Engineer: The target is the ribosomal processing cysteine protease Prp from Treponema: MLLEVGDRGQFLSAVASGHAARGTRGGDVVCAAVSVLLRTAVLGLERLGPQIEAADRGFLSFRVGGCPDSALALLCFTAEFLERGLRTLMQEYPSSVHLCVRRGVVCA

The starting nanobody, numbered sequentially along the chain, is: QVQLVESGGGLVQSGDSLRLSCTASGRIGSHYLVGWYRQAPGKRRELVADILNNRPRNYADSVKGRFTISRDNTKDTVYLQMNSLKPEDTAVYYCNAIDIEYATEYWGKGTQVTVSS

Analyst: All structures and outcomes here come from computer prediction rather than measurement, and real binding may differ.

Engineer: Would the binder with R57->T bind the target less well than the starting design?

Analyst: Yes, it is predicted to bind less well. Binder R57, in CDR2, forms a salt bridge with target E4. The short, uncharged threonine only grazes target E53 and R63, and binder N58 loses its hydrogen bond to target R63. Threonine probably lacks the reach to replace what arginine provides. The starting design stays as the parent, the best so far, on which each round builds.

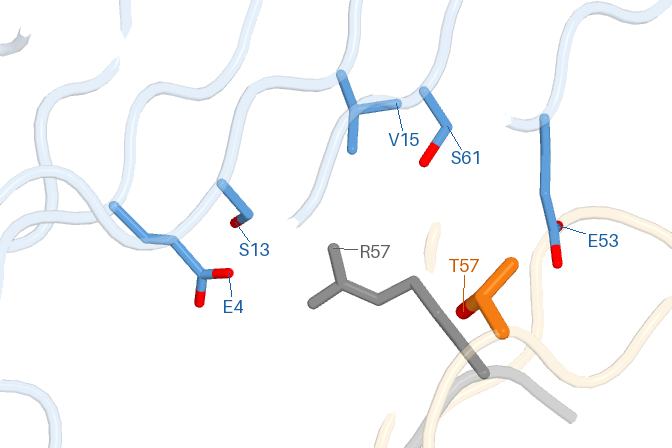
R57->T near target E4, V15 and E53, with the old side chain gray, the new one orange and target residues blue. The close-ups each come from a single predicted structure, whose polar contacts are dashed; the discussion ignores those that don't recur across predictions.

Engineer: Does the E101->N variant bind more tightly than the parent?

Analyst: No, predicted binding is essentially unchanged. Binder E101, in CDR3, lies against target H19 and A20 and hydrogen-bonds to the A20 backbone. Asparagine bonds to target S17 instead, while binder L47 loses its backbone bond to target V106. The negative charge seems dispensable here, but the change is not kept.

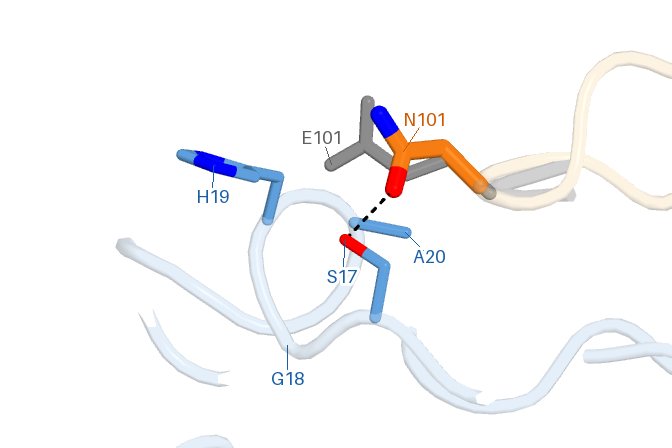
E101->N beside target S17, G18, H19 and A20.

Engineer: How would you rate Y102->H for binding?

Analyst: Neutral, by the prediction. Binder Y102, in CDR3, rests on target A20 and H98, whereas histidine only brushes H98. Binder E101 also loses its bond to the target A20 backbone, and binder Y37 gains packing on target R102. The tyrosine's contacts appear to be worth little. The parent stays.

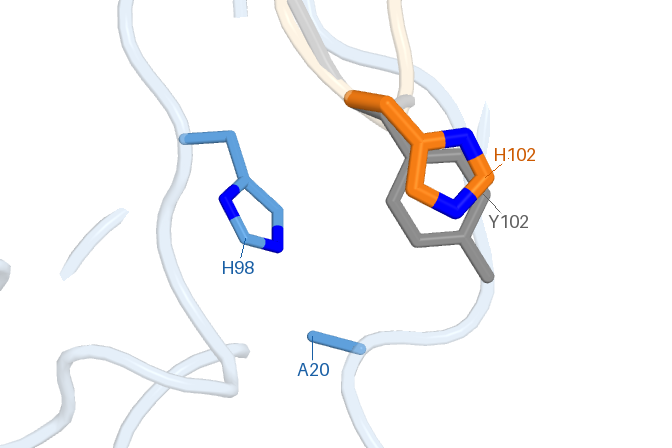
Y102->H with target A20 and H98.

Engineer: Does Y102->Q leave binding intact?

Analyst: Yes, essentially untouched in the model. Glutamine keeps only faint contact with target A20 and H98, and binder E101 picks up packing on target S17. This suggests that binder position 102 needs no ring at all. With nothing gained, tyrosine remains.

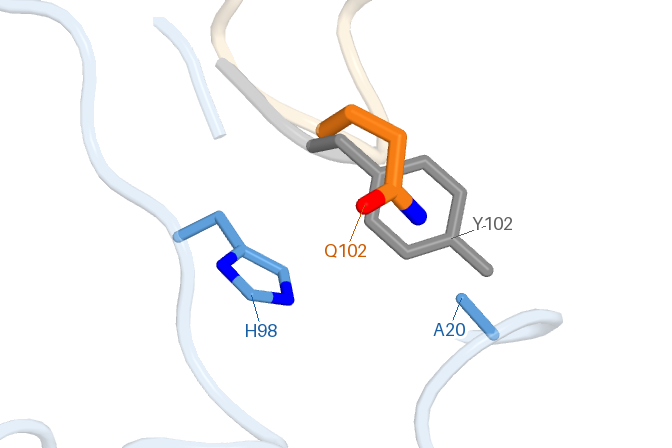
Y102->Q with target A20 and H98.

Engineer: Is L33->Y tolerated without loss of affinity?

Analyst: Yes, with predicted affinity about the same. Binder L33, in CDR1, hardly reaches target L2, and the larger tyrosine settles against it. However, binder I98 stops packing on target R102, so the gain and loss may cancel. Leucine stays.

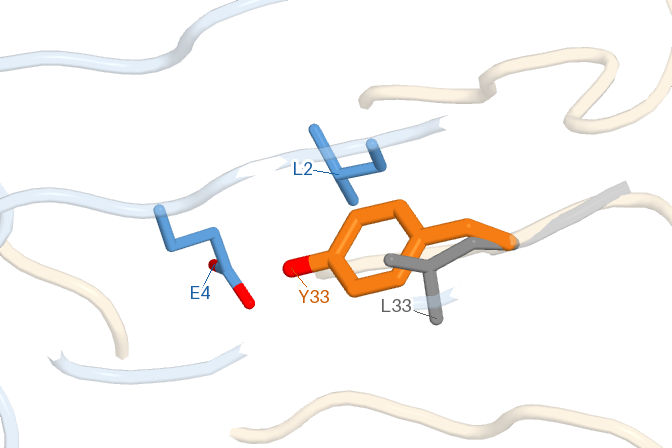
L33->Y next to target L2 and E4.

Engineer: Would Y59->W bind less well than the parent?

Analyst: No, it is expected to bind about as well. Neither ring at this CDR2 position makes lasting contact with the target. The neighboring binder A60 comes away from target A108 at no evident cost. The parent is unchanged.

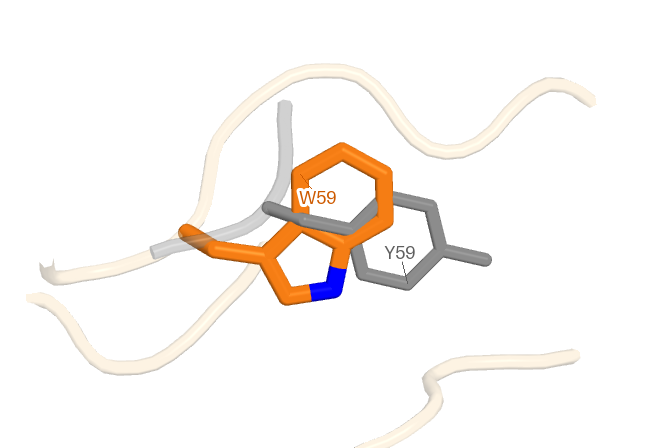
Y59->W, with no target residue close enough to be drawn.

Engineer: Does R55->L/Y102->I/E105->N bind more tightly?

Analyst: No, predicted binding is far weaker. In CDR2, leucine replaces binder R55's salt bridge to target E53 with simple packing. In CDR3, asparagine gives up binder E105's salt bridge to target R102, and isoleucine scarcely meets target H98. Binder framework residues R44, L47 and A60 also lose contacts, and new ones from binder D50 and R57 do not compensate. The lost charge pairs are plausible causes, but the changes cannot be separated. None is kept.

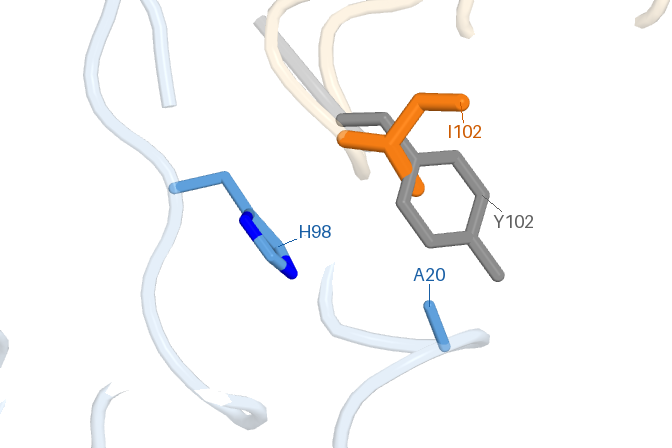
Y102->I with target A20 and H98.

Engineer: Rate R57->L/I100->L/Y102->W as a modification.

Analyst: Most likely harmful to predicted binding. Binder L57 rests on target E53 but cannot form arginine's salt bridge to target E4. In CDR3, L100 keeps the backbone bond to target M1, while its packing moves from target L2, V15 and A16 to M1, V15 and S17. Binder W102 leans on target H98 without A20, and binder I98 and E101 lose contacts too. The missing link to target E4 echoes R57->T, though any of the changes could contribute. The parent stands.

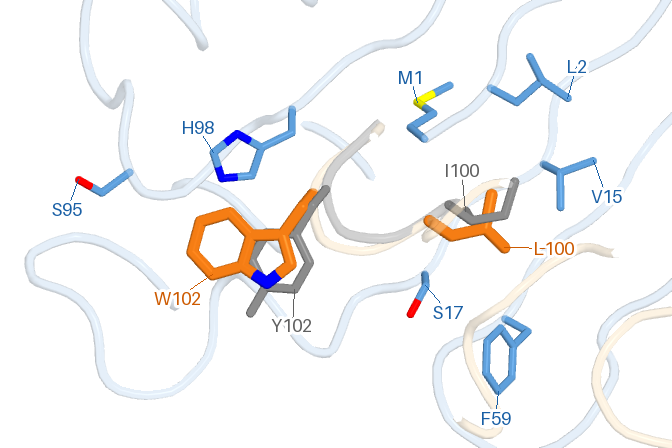
I100->L and Y102->W near target M1, L2, V15, S17 and H98.

Engineer: Does I98->Y/E101->Y/A103->G leave binding intact?

Analyst: No, it is predicted to impair binding severely. The model finds no reliable arrangement for the complex, so the new contacts are unknown. In the parent, binder I98 sits on target L2 and R102, E101 on target H19 and A20, and A103 on target H98, L99 and C100. Adding bulky rings and a flexible glycine may disrupt the fit of CDR3, but that is conjecture. All are discarded.

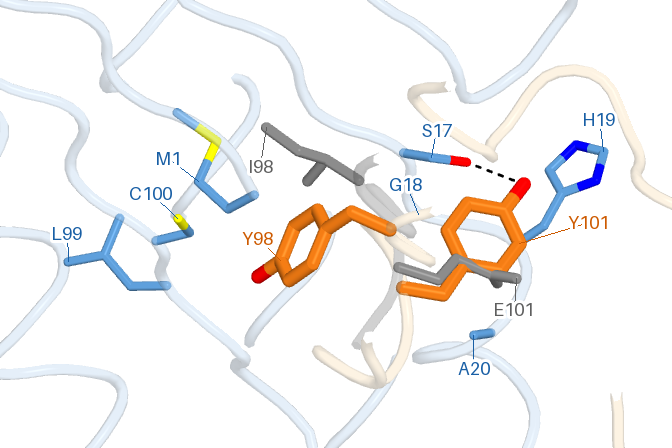
E101->Y and I98->Y near target M1, H19, A20 and C100.

Engineer: Is R57->W tolerated without loss of affinity?

Analyst: Yes, and predicted affinity even improves. Tryptophan trades the salt bridge to target E4 for a hydrogen bond, spreads over target V15, S61 and R63, and adds a bond to R63 through the backbone. Its broad ring and NH donor probably let it cover this strand surface while still satisfying E4, which threonine and leucine do not.

Nearby, binder N58 gains a bond to target E4, and binder D50 pairs with target R102, though it also comes close to the like-charged E4. Binder R44, L47 and A60 let go of target D7, V106 and A108, so those framework contacts look expendable. This becomes the parent.

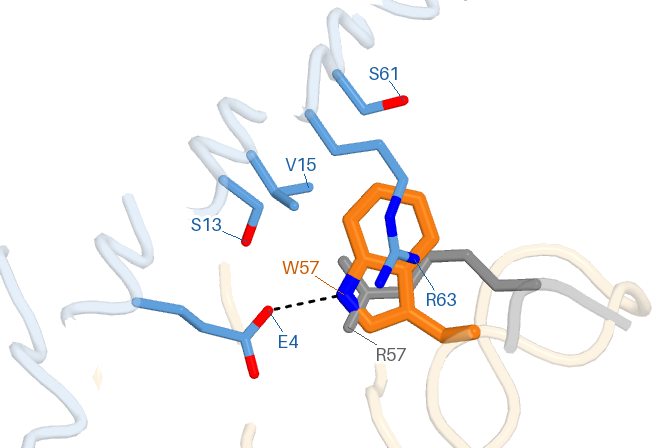
R57->W with target E4, S13, V15, S61 and R63.

Engineer: Would N58->Y bind less well than this new parent?

Analyst: Yes, less well, according to the model. Binder N58, in CDR2, hydrogen-bonds to target E4 and R63. Tyrosine instead lies against target R63 and C107, and the binder shifts. Framework contacts form with target D7, V106 and A108, but binder W57 loses its hydrogen bonds and binder D50 its salt bridge. The small amide seems to support a polar network that the ring displaces. Asparagine stays.

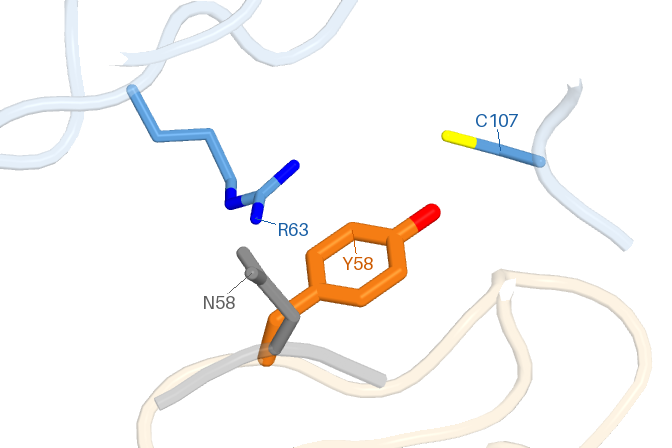
N58->Y near target R63 and C107, with the old binder laid onto the new pose.

Engineer: Does D50->L/N58->Y/Y102->K bind more tightly?

Analyst: No, binding is expected to be far weaker. Binder Y58 again sits on target R63 and C107, the binder moves, and W57 loses its hydrogen bonds. Leucine at binder position 50, in CDR2, removes the repulsion with target E4 but also the salt bridge to target R102. Binder K102 only skims target H98. Since N58->Y is harmful alone, it probably explains part of the drop; the rest cannot be assigned. The parent is retained.

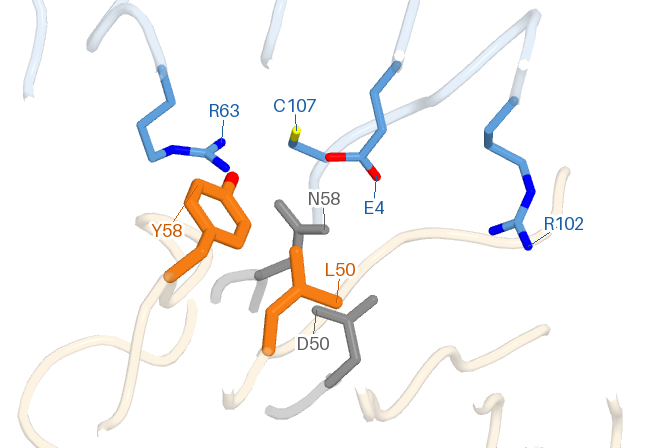
N58->Y and D50->L near target E4, R63, R102 and C107.

Engineer: What is your rating of L33->W/W57->Y/E101->T?

Analyst: Very harmful, in the prediction. No dependable binding position emerges. The changes put a large ring where binder L33 lightly touches target L2 and R102, replace the tryptophan that bonds to target E4, and shorten binder E101 beside target H19 and A20. Contacts cannot show which matters most, and none is carried forward.

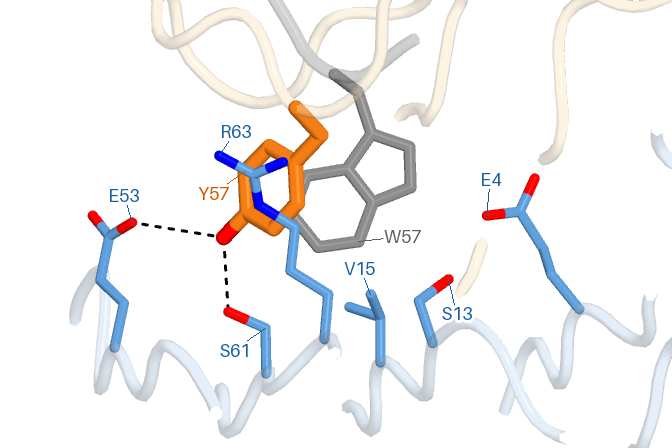
W57->Y near target E4, V15, S61 and R63.

Engineer: Does I98->L/I100->V/E101->Q leave binding intact?

Analyst: Yes, and it is predicted to improve it. In the current parent, binder I98 packs only on target C100, whereas leucine also reaches target L2 and R102. Binder V100 keeps the backbone bond to target M1 and adds target L2 to its packing on M1 and V15. Binder Q101 leaves target H19 and A20 for S17. Target R102 changes partners, from binder Y37 and D50 to N96 and E105. These modest changes may seat CDR3 more snugly, although none can take the credit alone. Together they make the new parent.

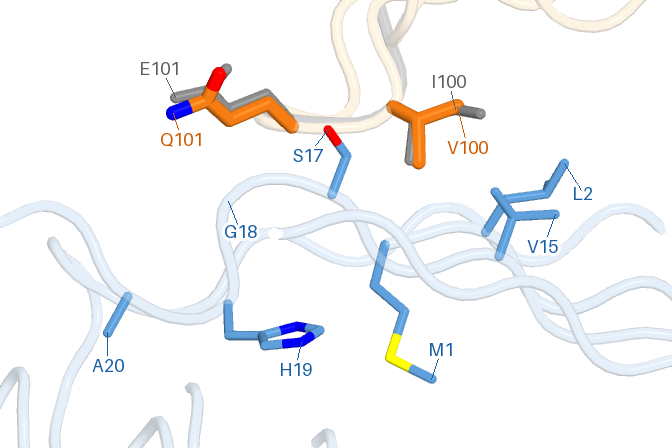
I100->V and E101->Q near target M1, L2, V15, S17 and H19.

Engineer: Is D50->W tolerated without loss of affinity?

Analyst: No, much of the predicted affinity is lost. Binder D50 now has only an unfavorable approach to target E4, yet with tryptophan the model cannot place the binder with confidence. The large ring may not fit, or the aspartate may help in a way its contacts do not reveal. D50 stays.

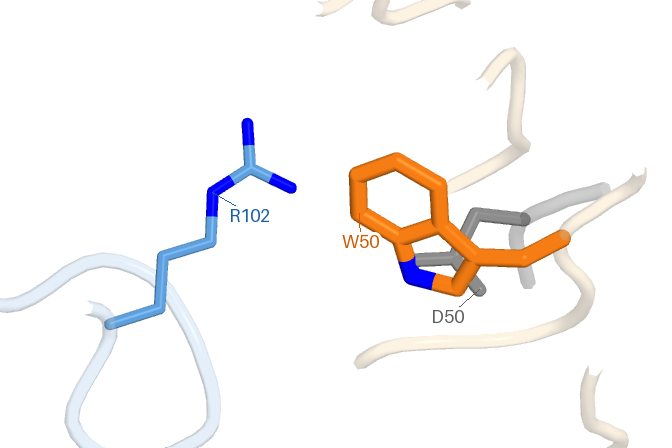
D50->W near target R102.

Engineer: Would the reversion V100->I bind less well?

Analyst: No, about as well in the model. Isoleucine preserves the backbone bond to target M1 and the packing on M1, L2 and V15. It also reaches target S17, while binder Q101 meets target G18. Either branched hydrophobic residue suits the site, which suggests the earlier gain owes more to L98, Q101 or both. Valine remains.

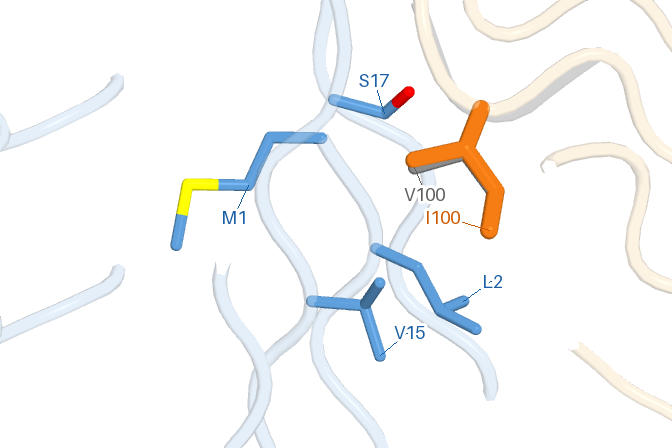
V100->I with target M1, L2, V15 and S17.

Engineer: Does V100->K bind more tightly?

Analyst: No, it is predicted to bind far more weakly, and no convincing complex forms. Binder V100 nestles among target M1, L2 and V15, all nonpolar. Lysine would bring a long, charged side chain into that patch, where shedding water is probably costly. The parent keeps valine.

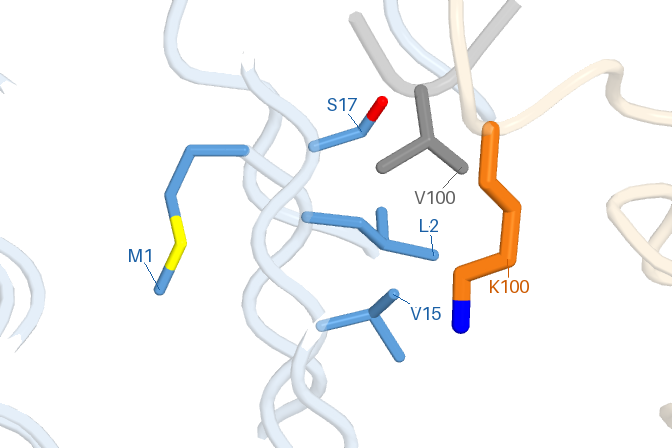
V100->K with target M1, L2, V15 and S17.

Engineer: How does Y32->W rate?

Analyst: Most likely beneficial, by the prediction. Neither residue at this CDR1 position holds a steady contact with the target, so direct contacts do not explain the gain. Elsewhere, binder H31 forms a hydrogen bond to target D56, V100 reaches target S17, and Q101 reaches target G18. Tryptophan may help by positioning the binder's loops. This becomes the parent.

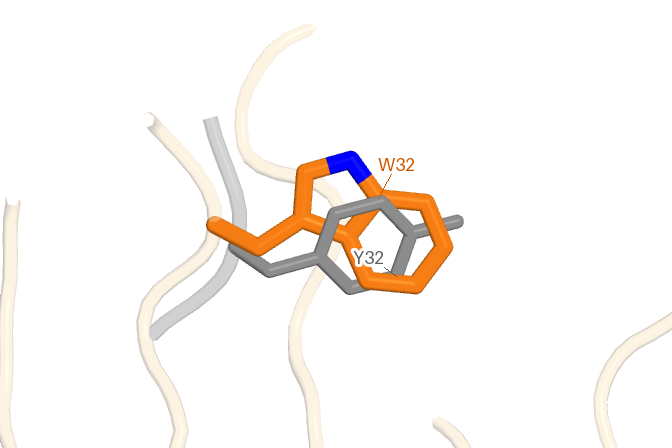
Y32->W, with no target residue near enough to be drawn.

Engineer: Does L33->V/D50->H/W57->Y leave binding intact?

Analyst: No, predicted binding is badly impaired. Binder V33 gains packing on target L2 and V15, and H50 only grazes target E4 and R102. Binder Y57 still covers target V15 and R63 and keeps the backbone bond, but lacks tryptophan's hydrogen bond to target E4. Binder N58 loses its bonds to target E4 and R63, and H31 its bond to target D56. Packing apparently cannot replace this polar network, though no single change can be blamed. The parent stays.

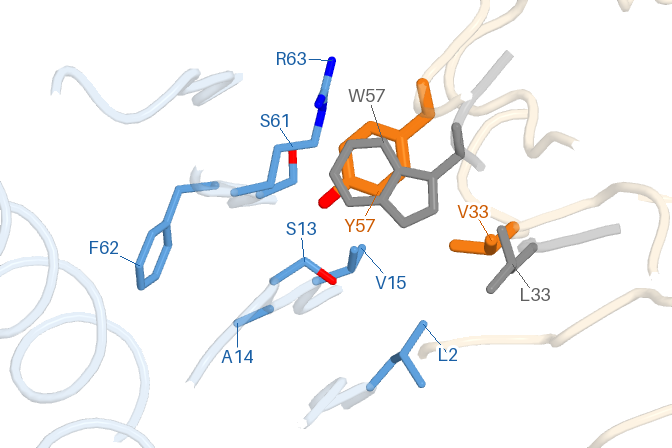
W57->Y and L33->V near target L2, V15, S61 and R63.

Engineer: Which design comes out best overall?

Analyst: The one carrying Y32->W/R57->W/I98->L/I100->V/E101->Q, which has a confidently modelled interface and is predicted to bind far better than the start: QVQLVESGGGLVQSGDSLRLSCTASGRIGSHWLVGWYRQAPGKRRELVADILNNRPWNYADSVKGRFTISRDNTKDTVYLQMNSLKPEDTAVYYCNALDVQYATEYWGKGTQVTVSS

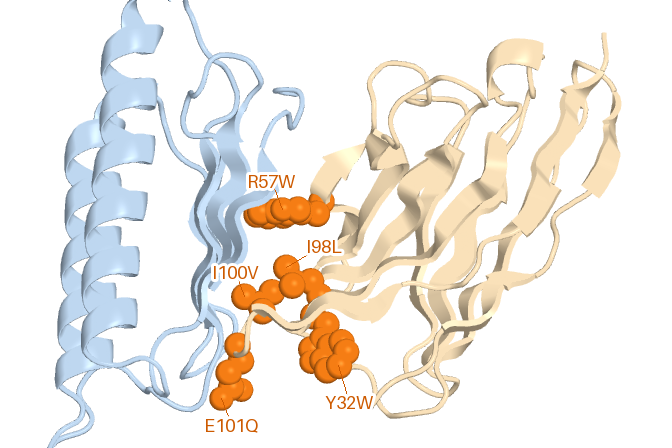
The whole final complex, with the target pale blue, the binder pale orange and side chains that differ from the start as orange spheres.

Engineer: What does this target want from a binder?

Analyst: The predictions favor covering its strand surface with both CDR2 and CDR3. In CDR2, they favor tryptophan at 57, lying over target V15 and R63 and bonding to E4, beside a small polar N58 that bonds to target E4 and R63.

In CDR3, they favor valine or isoleucine at 100, on the patch around target M1 and V15, with a backbone bond to M1. Leucine at 98 and glutamine at 101 do well together, and A103 sits against target H98, L99 and C100. Target R102 is met by the binder's polar Y37 and N96 and acidic E105. In CDR1, tryptophan at 32 seems to help indirectly, while binder H31, L52 and N53 gather around target F59. Binder positions 59 and 102 allow some variation.

The predictions argue against lysine at binder position 100, tryptophan at 50, tyrosine at 58 and threonine at 57. More broadly, they disfavor giving up the hydrogen bonds to target E4 and R63 for extra packing alone.